# A nanobody against a leucine-rich repeat protein

The target is a leucine-rich repeat domain-containing protein from Oceanobacillus jeddahense, or possibly one domain of it: MDENEISDVTPLSNLENLQWLHLDENAISDITPLSNLKNLEILFLNNNAISDLDSLTDLENLWQLGLDDNLIEDITPLKELSLMDMYIRLNGNKFNDDDTINYLRNSGAIVDYDPEERNWEEDETETLAPDEEETEDPGKPE

The starting binder is a nanobody: EVQLVESGGGLVQAGGSLRLSCVASGILTDDNNLAWYRQPPGNERDWVATIFRDLTRYGDSVKGRFTVSRDNAKNTLYLQMNSLEPEDTATYYCWDYTRDIWGQGTLVTVSS

This is the structural model for those sequences.
């Protein structure tokens, strides 16, 4: 089932024993159903349509979190996670928040994030049409 | 392109031990996020173990019996499997999440 366009993860909400979940390259935007999966240690959601991270804040056992290439504008909810020794991927999103990135790293997380790789943004006149972010610090994963 | 090659699989009696190796053709460092997964015959892939820096975590079904380790000087990831059970029969794959590359797999068969 490789090319399914999974968008509804509600069927997973009762699988409380799951330790890992690979959902890369789907069409997921609402991850609220995952908020109950307290045993998750590995959660890969790269290449989806996620923007709201509030549902992750109760996942106390997360150790590996992939969020590359989503639609995230606010990463401050990640500050609520157990950050020591966590690996987080955040390239290719829509945020410009170096203070929060520094907070995550200073709290012990290994954050795979390059501000030059953020999603393409509208620039003044020179290139392609972008998102609403204001700075010239684009971030797009490879 | 870095490639990963697993070895060490084979036939072993229940209660026995095996050590799997996964050799990378490129440099491994502590920042490489490395894992073992397995696929039992006719079943879905399942997580076995992950090593990142000096930290390790294991799937519940292997905890206490399997140990993941690495030797960066040899560009090699290891899986020591003790107290093997027939349910451990699977093709075992190594994975470098940092580079998003998988090995080809090595078959472990545990007979009762």
């Amino acid at each position: 089932m490789d090319e399914n366009e999974i968008s509804d993860v509600t069927p997973l909400s009762n699988l409380e024993n799951l330790q890992w979940l690979h959902l890369d390259e789907n069409a997921i935007s609402d991850i609220t159903p995952l908020s109950n999966l307290k045993n998750l240690e590995i959660l890969f959601l790269n290449n989806n349509a996620i923007s709201d991270l509030d549902s992750l804040t109760d996942l106390e056992n997360l150790w590996q979190l992939g969020l590359d290439d989503n639609l995230i504008e606010d990463i401050t909810p990640l500050k609520e996670l157990s950050l020591m020794d966590m690996y987080i991927r955040l390239n290719g999103n829509k945020f410009n928040d170096d203070d929060t990135i520094n907070y995550l790293r200073n709290s012990g997380a290994i954050v795979d994030y390059d501000p030059e790789e953020r999603n393409w943004e509208e620039d003044e006149t020179e290139t392609l049409a972008p998102d609403e972010e204001e700075t010239e610090d684009p971030g797009k994963p490879e | 392109e870095v490639q990963l090659v697993e070895s060490g699989g084979g036939l072993v009696q229940a209660g026995g031990s095996l050590r799997l190796s996964c050799v990378a053709s490129g440099i491994l460092t502590d920042d490489n996020n490395l894992a073992w997964y397995r696929q039992p015959p006719g079943n879905e892939r399942d997580w076995v173990a992950t090593i990142f820096r000096d930290l390790t975590r294991y799937g519940d079904s292997v905890k206490g019996r399997f140990t993941v380790s690495r030797d960066n000087a040899k560009n090699t990831l290891y899986l020591q499997m003790n107290s093997l059970e027939p349910e451990d029969t699977a093709t075992y794959y190594c994975w470098d999440y940092t580079r998003d590359i998988w090995g080809q797999g090595t078959l472990v068969t545990v007979s009762s």

The site spans the target's strand residues W20, H22, I42, F44, Q64, Y87, R89 and I110, and its loop residues Q19, E41, N61, W63 and D85. Numbering runs sequentially along each chain, without an antibody scheme.

Every structure and binding outcome here is predicted, and none is measured. Each mutant is compared with its parent, the best design so far.

## L55->N and R57->M

Problem: In the binder's CDR2, L55 lies against target W63 and D85, while R57 rests on W63 and forms a salt bridge with target E41. Is predicted binding lost with L55->N and R57->M?

Solution: Yes, it declines sharply. The pose shifts: N55 keeps only W63, M57 spreads over target Q19, W20, E41, I42 and W63, and framework hydrogen bonds to target W20 and H22 disappear. Losing the salt bridge may unseat the binder, though neither change is tested alone.

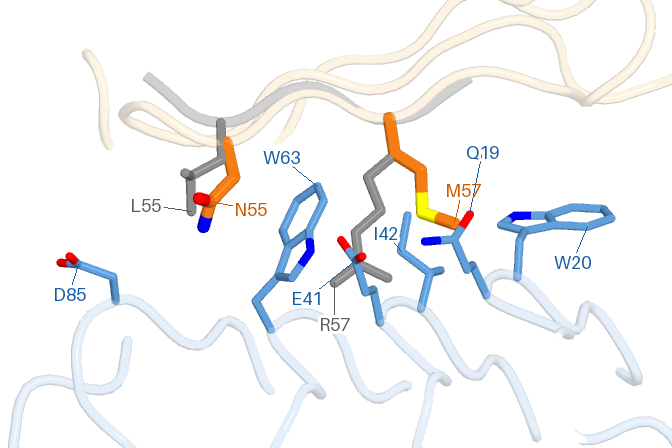
R57->M and L55->N near target E41, W63 and D85, with the old binder laid onto the new pose; old side chains are gray, new ones orange and target residues blue. Throughout, dashed lines are the polar contacts of just the one model drawn; only those that persist from model to model count as bonds in the text.

## R57->N and Y97->S

Problem: Binder R57 pairs with target E41. Y97, in CDR3, contacts target F44, Y87 and R89 and hydrogen-bonds to N46. Would you tell me whether the mutant with R57->N and Y97->S is predicted to bind more tightly or more loosely than the parent?

Solution: Far more loosely, with no reliable pose. Removing a charge pair and an aromatic ring together probably leaves too little grip.

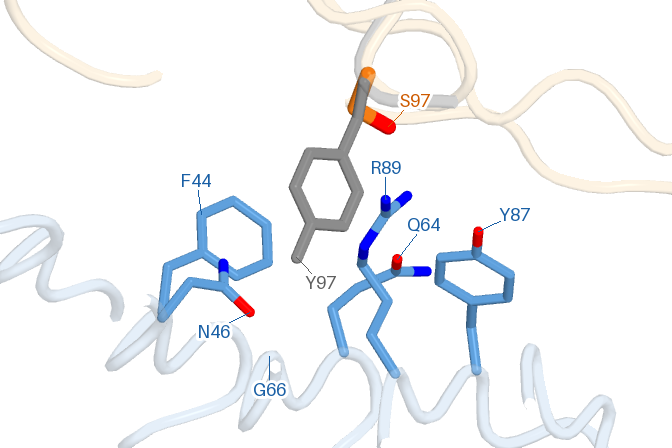
Y97->S near target F44, N46, Y87 and R89, with the mutant laid onto the parent's pose.

## R53->K and Y97->M

Problem: Binder R53, in CDR2, grazes target I110, and Y97 lies across target F44, Y87 and R89. If R53->K and Y97->M go in, is the modelled complex more or less stable?

Solution: Less stable. K53 settles against I110 and binder N33 reaches Y87, but M97 keeps only F44. The lost contacts with target N46, Y87 and R89 plausibly outweigh the gains.

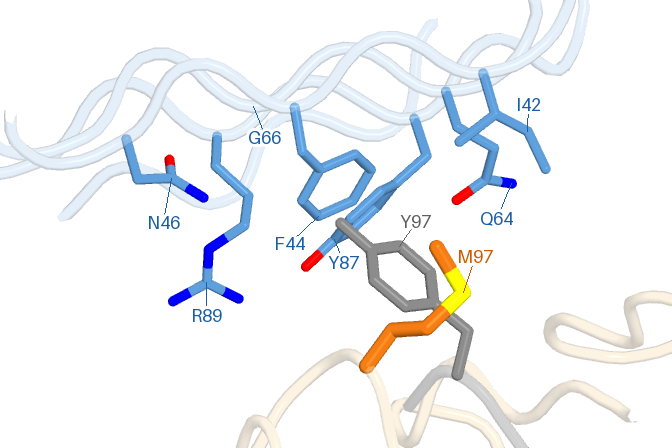
Y97->M near target F44, N46, Y87 and R89.

## F52->R and Y97->F

Problem: Binder F52, in CDR2, sits against target Y87 and I110, and the Y97 side chain hydrogen-bonds to target N46. So if I introduce F52->R and Y97->F, does predicted binding go down?

Solution: Yes, it drops steeply, and no dependable pose emerges. Arginine brings charge to a largely nonpolar patch, and phenylalanine lacks tyrosine's hydroxyl. Either could be responsible.

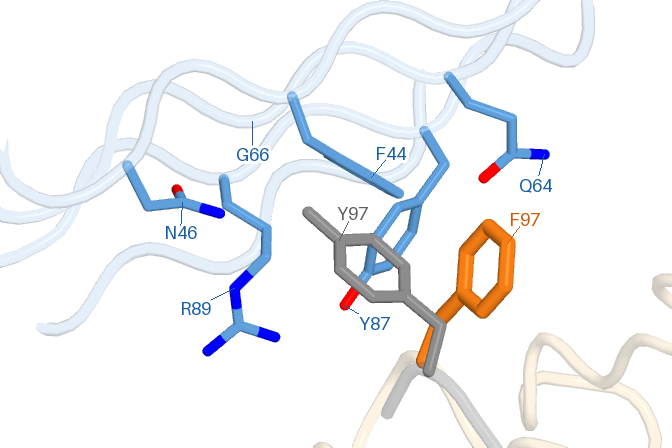
Y97->F beside target F44, N46, Y87 and R89.

## F52->Y and Y58->F

Problem: Binder F52 meets target Y87 and I110, while Y58, also in CDR2, only brushes target Q19. Are F52->Y and Y58->F an upgrade for predicted binding?

Solution: No, they are a sideways move, and the parent stays. Y52 and F58 make the same contacts as before, which suggests that a hydroxyl matters little at either position.

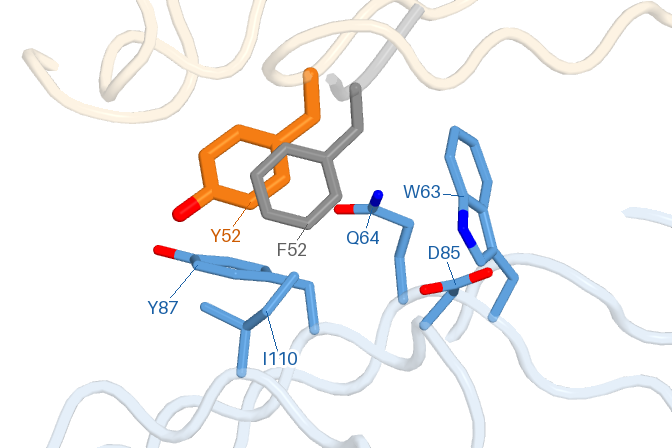
F52->Y near target W63, Y87 and I110.

## T50->R and G59->V

Problem: In the binder's CDR2, T50 rests against target W63, and G59 just reaches target Q19. Is predicted binding lost with T50->R and G59->V?

Solution: Yes, it falls heavily, leaving no trustworthy pose. Arginine may be too large to fit beside W63, and valine may strain a backbone suited to glycine.

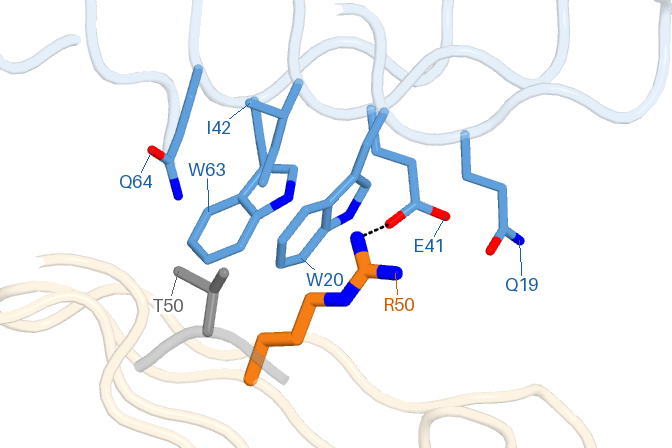
T50->R near target I42, W63 and Q64.

## T50->A and Y58->L

Problem: Binder T50 touches target W63, and Y58 skims target Q19. With T50->A and Y58->L, should we expect tighter or looser binding?

Solution: Much looser binding is predicted. A50 still touches W63, but L58 has no lasting target contact. Binder D46 loses its hydrogen bond to target W20, and binder D60 its bonds to Q19. Perhaps the original residues help position the neighboring framework.

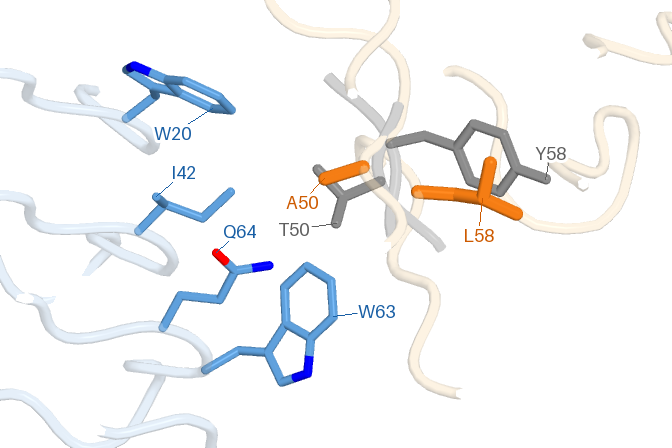
T50->A and Y58->L, with target W20, I42, W63 and Q64.

## F52->L and L55->N

Problem: Binder F52 lies against target Y87 and I110, and L55 against target W63 and D85. If F52->L and L55->N go in, is the modelled complex more or less stable?

Solution: More stable, and this mutant becomes the parent. L52 keeps both contacts and adds W63, while N55 keeps its neighbors and hydrogen-bonds to D85. Binder N33 reaches Y87, and binder Y97 and T98 gain backbone hydrogen bonds with target R89.

Leucine may fit more snugly, and an amide suits an acidic neighbor, but the credit cannot be divided. L55->N also appeared in the first mutant, so its partner change evidently matters.

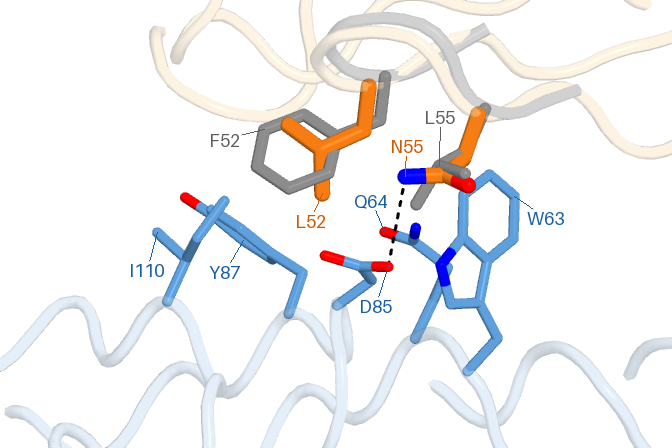
F52->L and L55->N among target W63, D85, Y87 and I110.

## L52->R and Y97->R

Problem: Binder L52 now touches target W63, Y87 and I110, and Y97 contacts target F44, N46, Y87 and R89. So if I introduce L52->R and Y97->R, does predicted binding go down?

Solution: Yes, drastically, with no credible pose. R52 again puts charge on a nonpolar patch, and R97 may repel target R89.

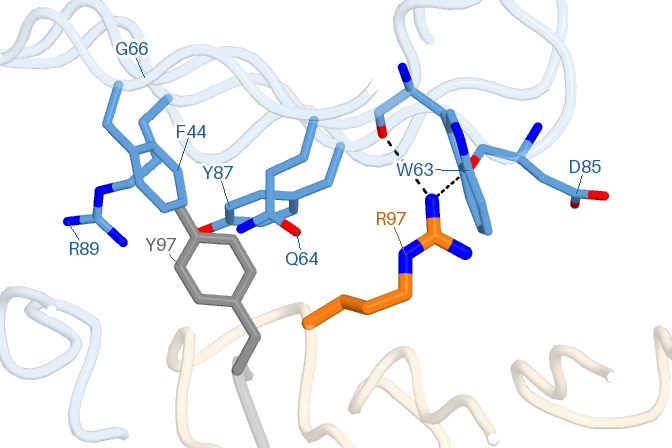
Y97->R near target F44, Y87 and R89.

## G59->A and T98->L

Problem: Binder G59 grazes target Q19, and T98, in CDR3, has a backbone hydrogen bond with target R89. Are G59->A and T98->L an upgrade for predicted binding?

Solution: No, they are a downgrade. A59 still grazes Q19, but L98 only skims target Y87, R89 and D112. The backbone bonds with R89 vanish, as does binder N33's contact with Y87, so CDR3 may sit less closely.

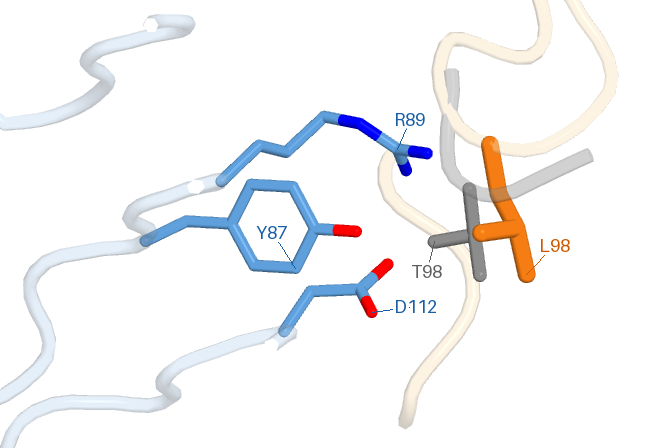
T98->L near target Y87, R89 and D112.

## G59->D and Y97->K

Problem: Binder G59 lies at the edge of target Q19, and Y97 rests against target F44, Y87 and R89. Is predicted binding lost with G59->D and Y97->K?

Solution: Yes, it declines severely, and the pose cannot be trusted. Lysine again sets a positive charge near R89, while aspartate may be a poor fit where glycine was.

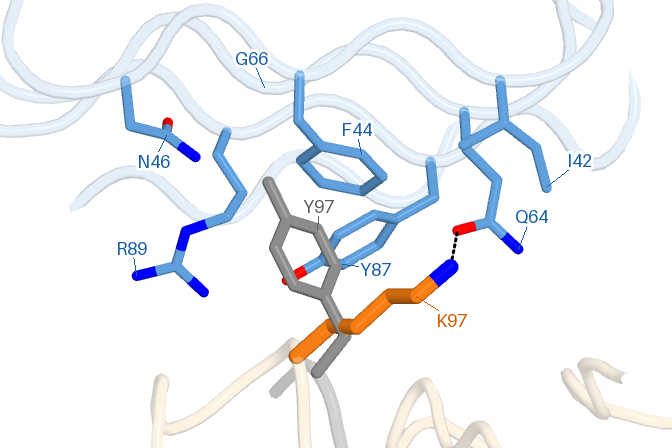
Y97->K near target F44, Y87 and R89.

## T50->V and T98->I

Problem: Binder T50 contacts target W63, and T98 has its backbone bond with target R89. Can you tell me whether T50->V with T98->I is predicted to bind more tightly or more loosely?

Solution: Far more loosely, with no reliable pose. Both changes keep threonine's branching but remove its hydroxyl. The parent's contacts do not explain so large a drop.

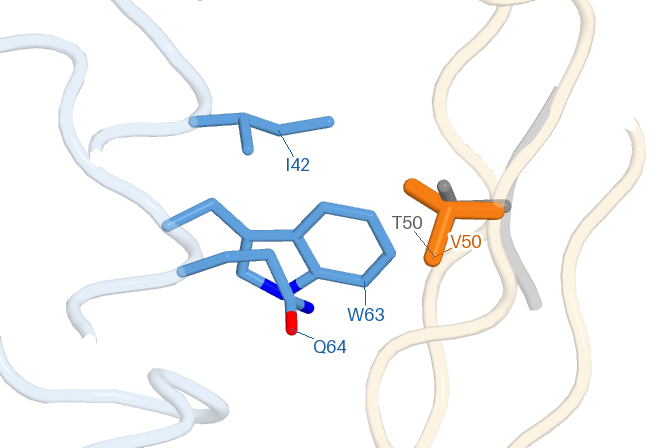
T50->V near target I42, W63 and Q64, with the mutant laid onto the parent's pose.

## T50->L and L52->V

Problem: Binder T50 and L52 both touch target W63, and L52 also reaches target Y87 and I110. If T50->L and L52->V go in, is the modelled complex more or less stable?

Solution: Much less stable, and no convincing pose is found. Leucine may crowd position 50, while valine may be too short to span the patch at 52.

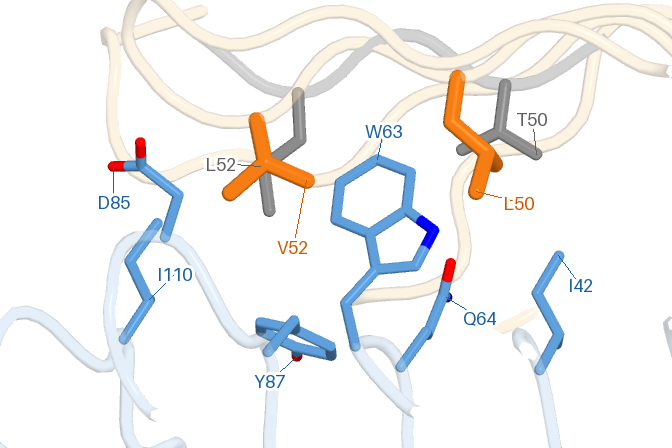
L52->V and T50->L near target W63, Y87 and I110.

## L52->Q and Y97->W

Problem: Binder L52 sits among target W63, Y87 and I110, and Y97 covers target F44 and Y87 while hydrogen-bonding with N46 and R89. So if I introduce L52->Q and Y97->W, does predicted binding go down?

Solution: Yes, it drops. Q52 keeps the same neighbors, and W97 spreads onto target Q64, L65 and G66 but loses the hydrogen bonds. Wider contact apparently cannot offset that loss, the more polar residue at 52, or both.

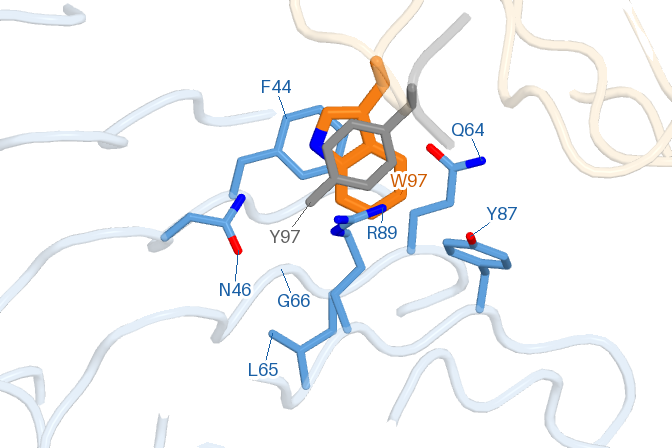
Y97->W against target F44, Q64, L65, G66, Y87 and R89.

## Y97->E

Problem: Binder Y97 lies against target F44, Y87 and R89, with a hydrogen bond to N46 and a backbone bond to R89. Is Y97->E an upgrade for predicted binding?

Solution: Yes, and it becomes the parent. E97 still touches F44 and Y87, hydrogen-bonds to Y87 and forms a salt bridge with R89. The earlier hydrogen bonds at 97 go, as do binder L52's contact with W63, N55's bond to D85 and T98's backbone bond to R89.

This change comes alone, so it earns the credit. Pairing with the positive R89 is the likely reason, consistent with the poor predictions for mutants carrying R97 or K97.

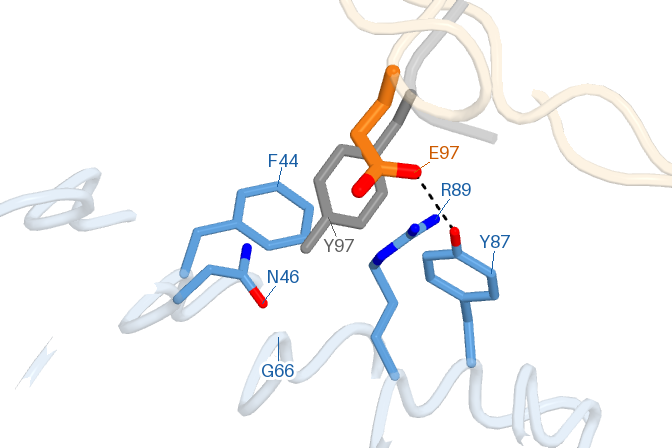
Y97->E with target F44, Y87 and R89.

## What this target wants from a binder

The best design overall carries F52->L, L55->N and Y97->E: EVQLVESGGGLVQAGGSLRLSCVASGILTDDNNLAWYRQPPGNERDWVATILRDNTRYGDSVKGRFTVSRDNAKNTLYLQMNSLEPEDTATYYCWDETRDIWGQGTLVTVSS

It is predicted to bind far better than the starting nanobody, and its interface is modelled with confidence.

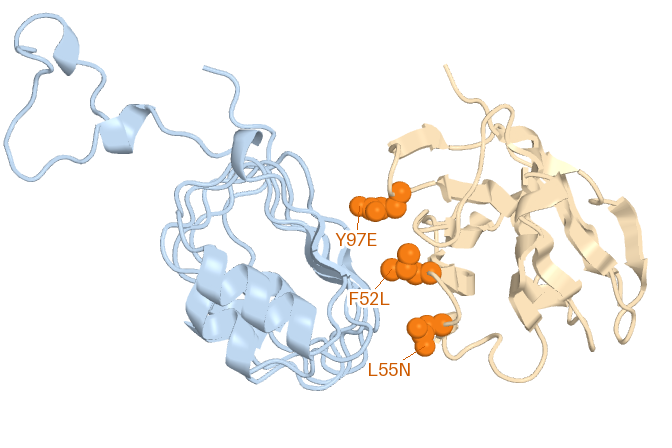
The whole final complex, with the target pale blue, the binder pale orange and the side chains that differ from the start as orange spheres.

The predictions favor opposite charges across the interface: binder E97 against target R89, and binder R57 against target E41. Both mutants lacking R57 fare badly, though each carries another change.

Around target W63, Y87 and I110, they favor an uncharged, mostly nonpolar residue at binder position 52. Leucine paired with N55, beside target D85, does best, while aromatic rings are tolerated. They also favor keeping binder T50, G59, T98 and a ring at 58, although these are only ever changed in pairs.

Other binder residues carry the interface without being tested. Aromatic Y37, W47 and W95 cover the target's W20, H22, I42 and F44, while polar N33, D46 and D60 hydrogen-bond to target Q64, W20 and Q19, respectively.

The predictions count against positive charge at binder position 52 or 97, and against trading polar partners for broader contact alone.